Side-chain substitutions in a minibinder against an MTTase N-terminal domain

A helical surface that mixes nonpolar side chains with polar and charged groups poses a problem of both shape and chemistry: a binder has to cover the greasy parts without leaving polar groups buried and unpaired. Here that surface belonged to the MTTase N-terminal domain of tRNA-2-methylthio-N(6)-dimethylallyladenosine synthase from Endomicrobium trichonymphae.

Target sequence: MNYLIETIGCQMNVCDSDMLVSIFSAYGASKANNLSEADVVILNTCSVRSQAEQKAFSYLGRVKEFKQKNPCIKIVVIGCMAERLGPNIKKRFSSVDLIIGAKDIGNAALKIMNLFRT

Starting minibinder, 92 residues: SYLKVLKMLLQMAEGIENIQFLEFLAHVVATIYLKKNDPNSPLGRRVKSLYRKVKRLYRKYKKGKYTAKDERKAKRLKKAIRKFLRKAIAQQ

Predicted complex (target, then binder):
Amino acid sequence: MNYLIETIGCQMNVCDSDMLVSIFSAYGASKANNLSEADVVILNTCSVRSQAEQKAFSYLGRVKEFKQKNPCIKIVVIGCMAERLGPNIKKRFSSVDLIIGAKDIGNAALKIMNLFRT
Amino acid sequence: SYLKVLKMLLQMAEGIENIQFLEFLAHVVATIYLKKNDPNSPLGRRVKSLYRKVKRLYRKYKKGKYTAKDERKAKRLKKAIRKFLRKAIAQQ
């Protein structure tokens, strides 16, 4: 599994990203450097501000278009925006494969890796 | 670090409420532990046994044969996986 983490909103999400990376690495996953290398894109949203939400929706639009040409890529949204707006995100971006709210962040690594289980 | 990963897996085990995720957690725990440790040690044999037992319950679930007794077994196996993780942490 090659994973790409995109963090939008604030720098306080670094600890959550470090936790994911630690488990992914121990399980044998590798960090991707761009969308073309990624099997999964993880959008980590740490802010409820409208500018951060606009940036997150804009990023989701770009990844949605990428996935139309590369249908195997998985799209995951985690963090504060996922917690607050999860159902609306799924309705607006049906291509999103998994939404994990901030209250469930402790289970994120397991849920993401489970997408790639054969 | 390996110790940090074991502690994170222990925390994840506490939140598991269904056999599908319990079986995958058991797979992840076994995979990570056996990369770092002797598979023929007491704990190495234990983690393999725990994974096999959870895997059998998940197979029953997929066949539509999963009962209330199987759910009670799954809850006991969840506790046993958490106990395994605490022992593995203590050996660090």
């Amino acid at each position: 599994m090659n994973y790409l983490i995109e963090t939008i909103g604030c720098q306080m999400n670094v600890c959550d990203s470090d936790m994911l990376v630690s488990i992914f690495s121990a399980y044998g996953a590798s960090k991707a450097n761009n969308l073309s290398e990624a099997d999964v894109v993880i959008l980590n949203t740490c802010s409820v501000r409208s500018q951060a939400e606009q940036k997150a929706f804009s990023y989701l639009g770009r990844v949605k278009e990428f996935k139309q040409k590369n249908p195997c890529i998985k799209i995951v949204v985690i963090g504060c925006m996922a917690e607050r707006l999860g159902p609306n995100i799924k309705k607006r971006f049906s291509s999103v494969d998994l939404i994990i709210g901030a209250k469930d962040i402790g289970n994120a690594a397991l849920k993401i890796m489970n997408l790639f289980r054969t | 670090s390996y110790l940090k990963v074991l502690k994170m897996l222990l925390q994840m085990a506490e939140g598991i409420e269904n056999i599908q995720f319990l079986e995958f957690l058991a797979h992840v725990v076994a995979t990570i532990y056996l990369k770092k440790n002797d598979p023929n040690s007491p704990l190495g044999r234990r983690v393999k046994s725990l994974y096999r037992k959870v895997k059998r319950l998940y197979r029953k679930y997929k066949k539509g044969k999963y009962t209330a007794k199987d759910e009670r077994k799954a809850k006991r196996l969840k506790k046993a996986i958490r106990k395994f993780l605490r022992k593995a942490i203590a050996q660090q």

All structures and outcomes below came from computation, and no affinity was measured. Each mutant was compared with the parent sequence, meaning the best design up to that point. Residues belong to the binder unless marked as the target's.

1. With M to I at position 12, in helix 1, the mutant was predicted to bind more tightly. M12 had rested against target I23 and G106, whereas I12 met target L110. The branched side chain may have fitted that leucine better in this pose. The substitution was carried forward.

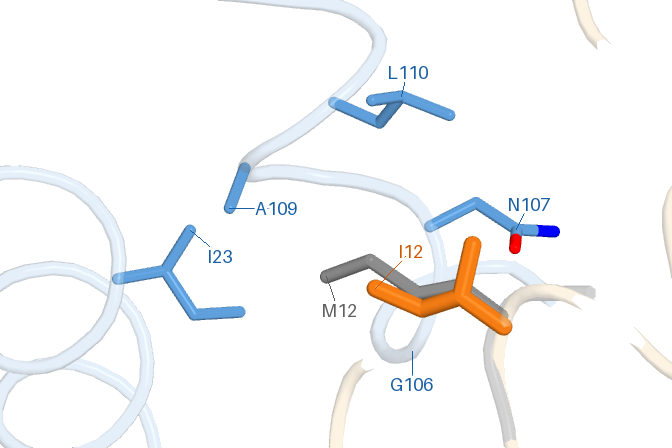
M to I at position 12, with the old side chain gray, the new one orange and target residues, including I23, G106 and L110, blue. Dashes in these pictures mark polar contacts in a single prediction; the discussion ignores those that don't recur across predictions.

2. Combining K to R at position 4, I to M at position 12 and F to D at position 21 gave a mutant predicted to bind far more tightly. F21 had lain against target K111 and N114. In a shifted pose, D21 formed a salt bridge with target R117, hydrogen-bonded to target N114 and touched target L110. R4 grazed target C15 and M19, where K4 had made no lasting contact, and position 12 stayed on target L110. Charge pairing was a plausible contributor, although no substitution was isolated. This mutant became the parent sequence.

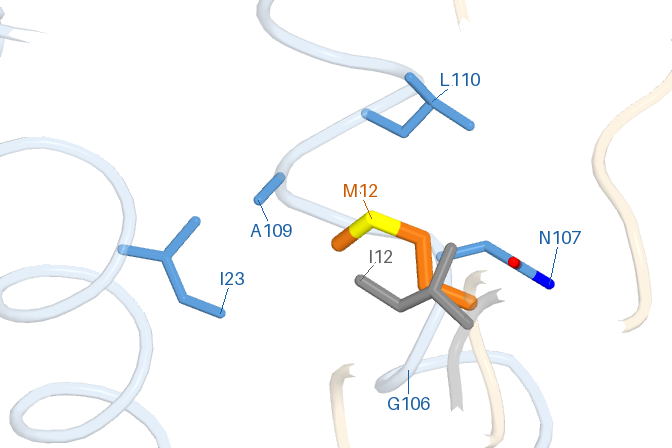
I to M at position 12, with target I23, G106 and L110.

3. Changing L to Q at position 9 left predicted binding about the same. L9 had touched target I23, while Q9 found no regular partner, suggesting that this contact was dispensable. The parent sequence kept L9.

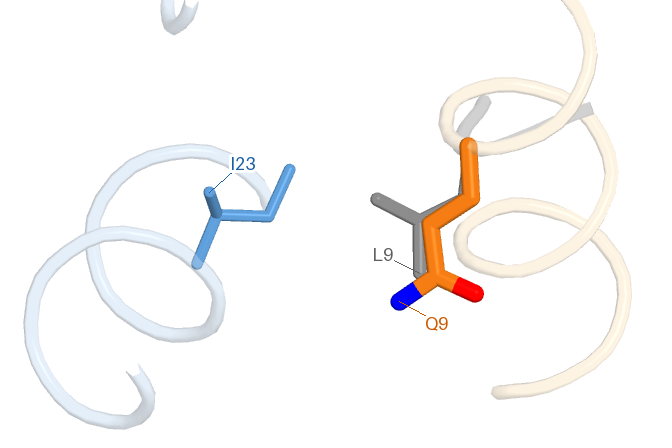
L to Q at position 9, with target I23.

4. The mutant carrying I to V at position 16, in a loop, was predicted to bind more tightly. Both side chains only brushed target L110. Elsewhere, M12 gained contact with target I23 and D21 lost its hydrogen bond to target N114. The smaller residue may have acted indirectly, letting the helices settle. V16 entered the parent sequence.

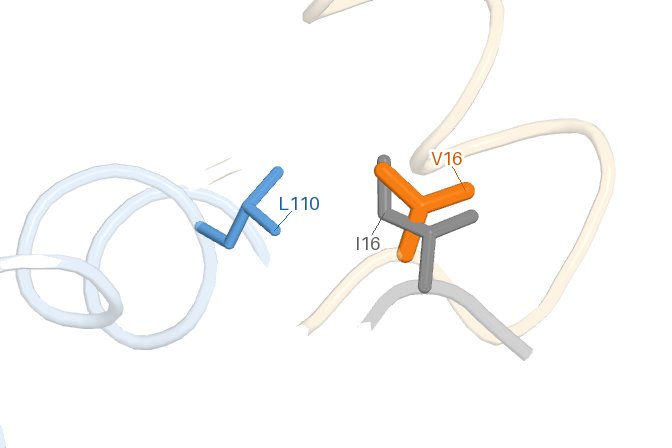
I to V at position 16, with target L110.

5. A mutant with V to M at position 5, F to L at position 24 and V to F at position 28 was predicted to bind far more weakly and was dropped. F24 had spanned target I23, Y27, A109, L110 and M113; L24 lost target I23 and A109 and met target R117. F28 added target A109 to the contacts of V28, and position 5 moved from target M19 to S22. Relocating the aromatic ring may have spoiled the fit, but the three effects could not be separated.

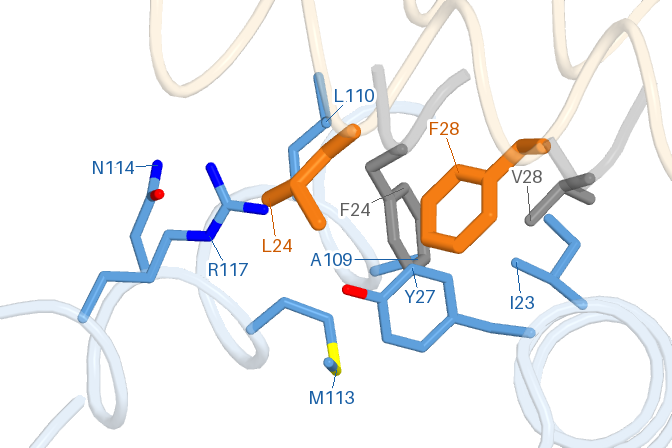
F to L at position 24 and V to F at position 28, with target I23, Y27, A109 and M113.

6. After T to L at position 31, the design was predicted to bind more weakly, so T31 stayed. Either residue sat against target A26, and D21 regained its hydrogen bond to target N114. These contacts did not explain the decline.

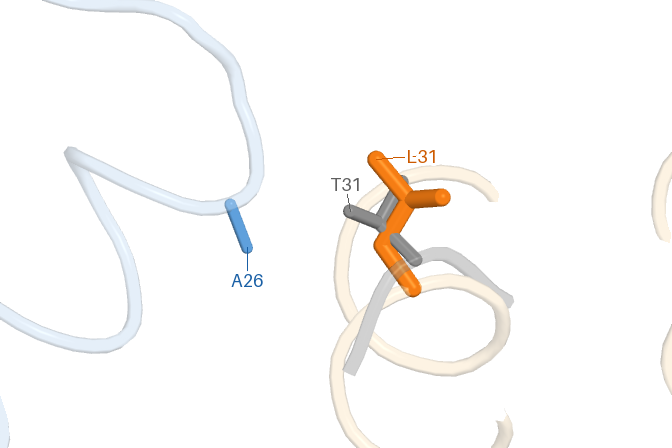
T to L at position 31, with target A26.

7. Together, V to K at position 5, E to Q at position 23 and I to V at position 32 produced a mutant predicted to bind more weakly. K5 kept the contact with target M19 and added a hydrogen bond to target S22. Q23 still hydrogen-bonded to target Y27 but no longer packed against it, and the shorter V32 scarcely reached target A26. Lost packing may have outweighed the new polar contact. None of the three was kept.

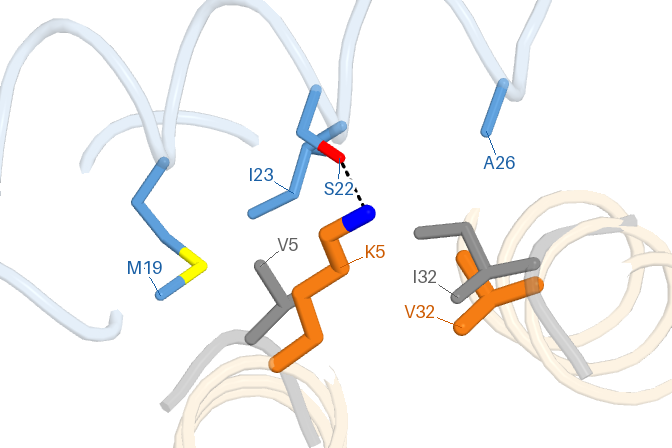
V to K at position 5 and I to V at position 32, with target M19, S22 and A26.

8. With R to L at position 4, G to I at position 15 and F to V at position 24, the mutant was predicted to bind far more weakly and was set aside. The pose moved, and V24 reached only target L110 and N114. I15 pressed against target G106 and N107, where glycine had made only glancing contact, while L4 had no stable partner. Losing the ring and adding bulk at position 15 could both have contributed.

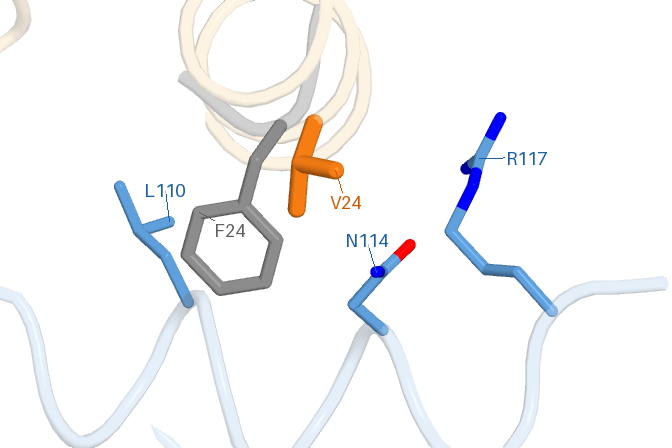
F to V at position 24, with the old binder laid onto the new pose beside target L110, N114 and R117.

9. The substitution H to F at position 27 gave a design predicted to bind more weakly, and H27 was retained. Both rings lay against target Y27, but the mutant lacked the hydrogen bond from E23 to that tyrosine. Histidine may have supported a polar arrangement that phenylalanine could not.

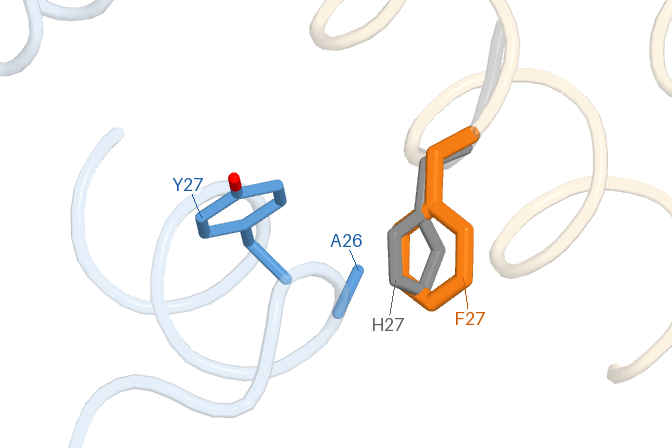
H to F at position 27, with target A26 and Y27.

10. Predicted binding was essentially unchanged by Q to P at position 20. Both residues touched target R117 and hydrogen-bonded to it through the backbone, which probably explained why the side chain could be exchanged. The parent sequence stood.

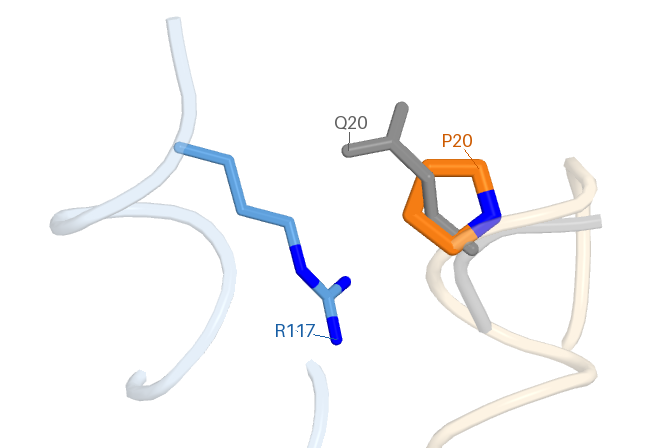
Q to P at position 20, with target R117.

11. The mutant combining M to Y at position 12, E to Y at position 23 and F to I at position 24 was predicted to bind far more weakly and was discarded. The original residues had together covered target I23, Y27, A109, L110 and M113. The mutant could not be placed reliably on the target, so its contacts offered no explanation.

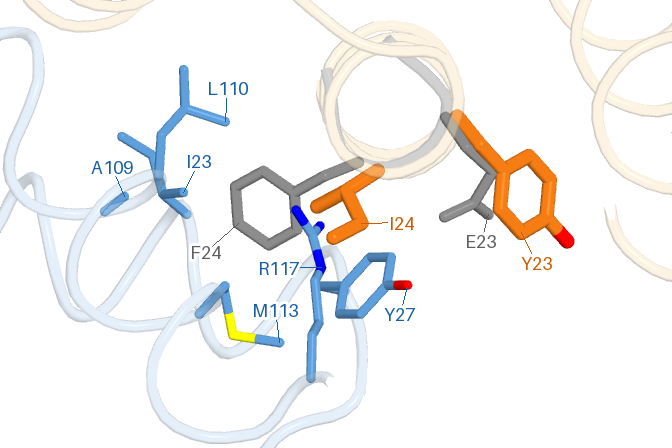
F to I at position 24 and E to Y at position 23, laid onto the earlier design's pose beside target I23, Y27, L110 and M113.

12. With M to H at position 12 alone, the design was predicted to bind far more weakly. M12 had bridged target I23 and L110. H12 kept the latter contact and hydrogen-bonded to target N107 and the backbone of target G106, but the pose shifted and Q20 lost its backbone bond to target R117. The new hydrogen bonds apparently could not replace nonpolar packing. M12 remained.

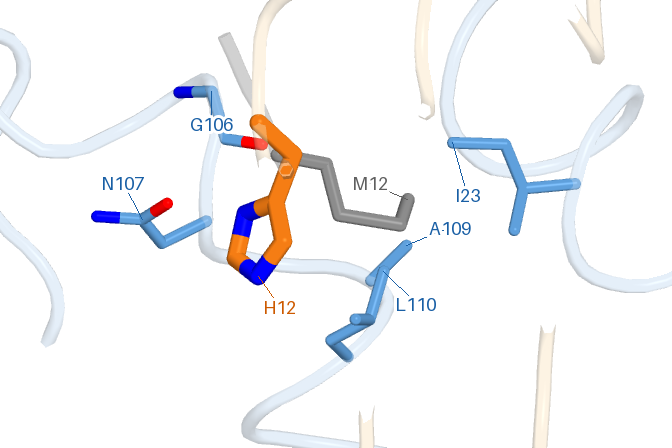
M to H at position 12, with target I23, G106, N107 and L110.

13. The mutant with Q to S at position 11 was predicted to bind about as tightly as the parent sequence and was not adopted. Q11 had lain over target G106, which serine only skimmed, so that contact seemed to matter little.

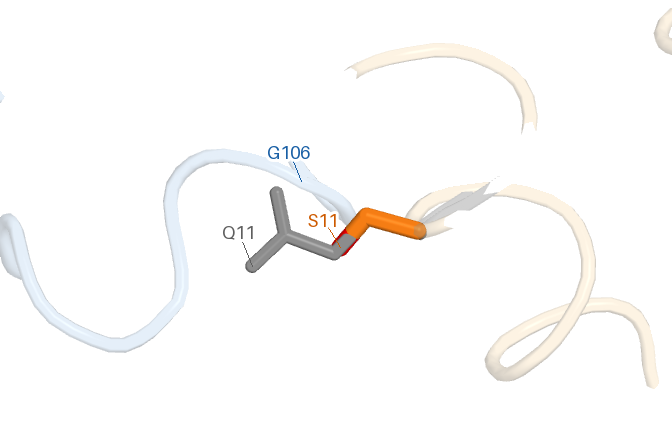
Q to S at position 11, with target G106.

14. Changing Q to L at position 20 made no appreciable difference to predicted binding. Leucine, like proline, preserved both the packing and the backbone hydrogen bond with target R117, again suggesting a tolerant position. Q20 was kept.

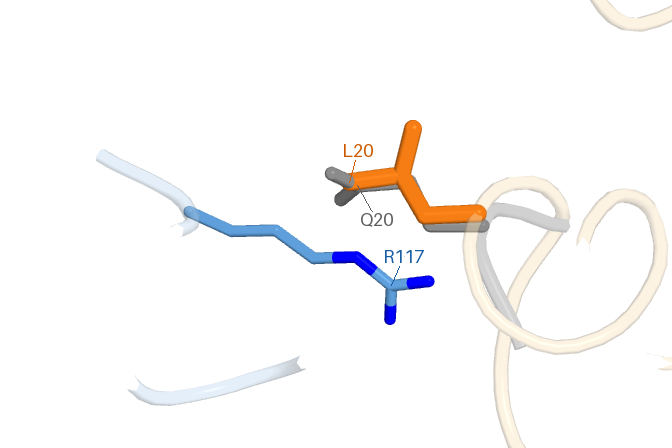
Q to L at position 20, with target R117.

15. After F to M at position 24, the mutant was predicted to bind more weakly. M24 held on to target Y27 and M113 but traded target I23, A109 and L110 for target N114 and R117. The flexible chain probably filled the space between the target's helices less well than the broad ring, consistent with the combined mutants that carried L, V or I here. F24 stayed.

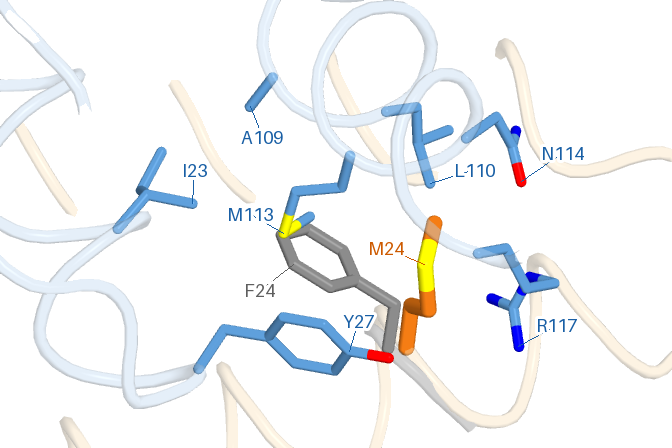
F to M at position 24, with target I23, Y27, A109, L110 and M113.

16. A design with V to S at position 28 was predicted to bind more weakly and was not carried forward. V28 had nestled against target I23 and Y27, which S28 hardly reached, and M12 also lost target I23. Serine was likely too small and polar for this patch.

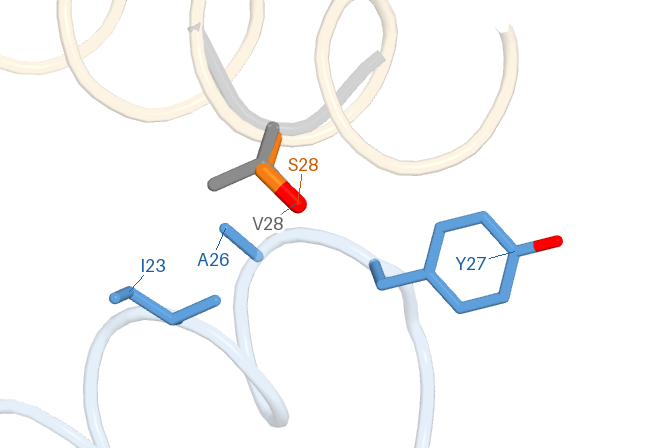
V to S at position 28, with target I23, A26 and Y27.

17. The substitution V to F at position 16 yielded a mutant predicted to bind more weakly, so V16 remained. F16 made fuller contact with target L110, yet M12 lost target I23. Because that contact was also absent with I16, larger loop residues may have kept M12 from seating.

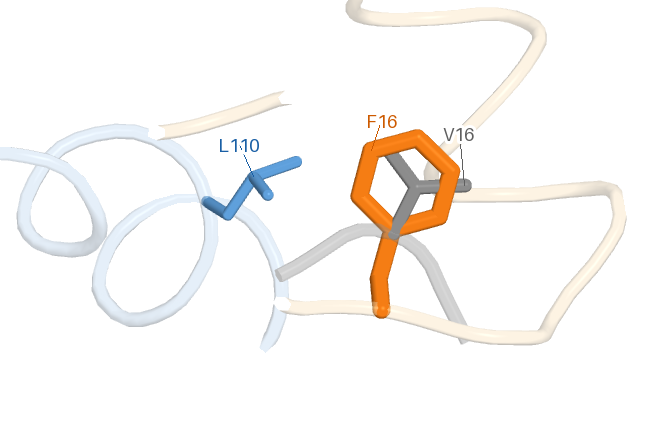
V to F at position 16, with target L110.

18. With L to W at position 9, the mutant was predicted to bind more weakly. W9 only grazed target I23, the partner of L9, and M12 lost it too. This was not offset by a new salt bridge from R4 to target D16 or a hydrogen bond from Q11 to the backbone of target G106. Since glutamine had been tolerated, bulk was the likelier problem. L9 was retained.

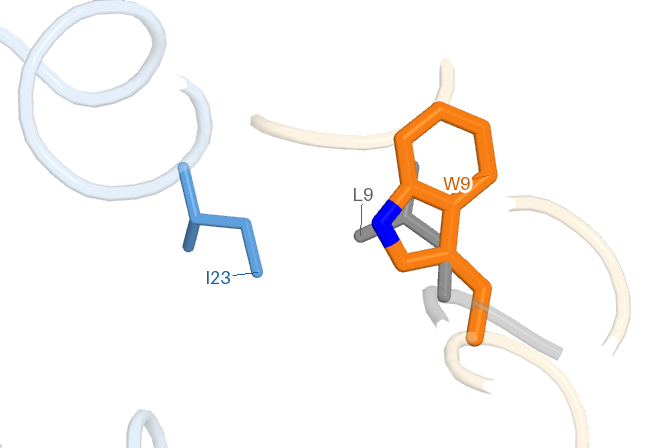
L to W at position 9, with target I23.

The best design overall was mutant 4, which had a confidently modelled interface and was predicted to bind far more tightly than the start. Its net substitutions were K to R at position 4, I to V at position 16 and F to D at position 21.

Final sequence: SYLRVLKMLLQMAEGVENIQDLEFLAHVVATIYLKKNDPNSPLGRRVKSLYRKVKRLYRKYKKGKYTAKDERKAKRLKKAIRKFLRKAIAQQ

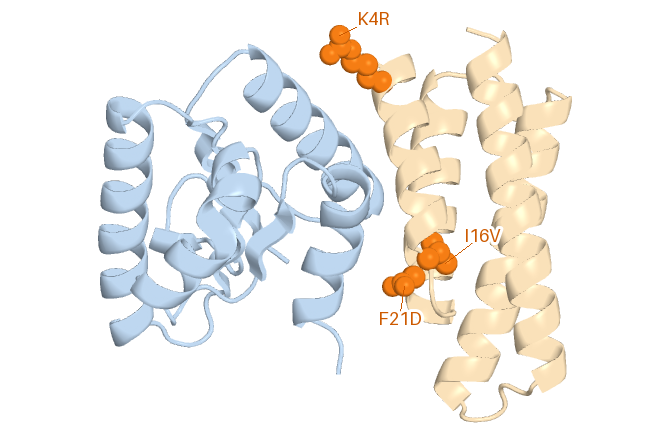
The whole final complex, with the target pale blue, the binder pale orange and side chains that differ from the start as orange spheres.

For this target, the predictions favored a nonpolar center: F at position 24 spanning target I23, Y27, A109, L110 and M113, flanked by V at position 28 and a nonpolar, nonaromatic residue at position 12. Isoleucine did better there in the starting background, although the best design carried methionine. Around this center they favored H27 and E23 beside target Y27, T31 and I32 on target A26, a compact V16 in the loop, and an acidic D21 facing target R117. The evidence for D21, E23 and I32 came only from combined substitutions. Positions 11 and 20 tolerated the replacements tried. The predictions argued against removing the ring at position 24, putting polar residues at positions 12 or 28, using phenylalanine at position 27, and adding bulk at positions 9, 16 or 31.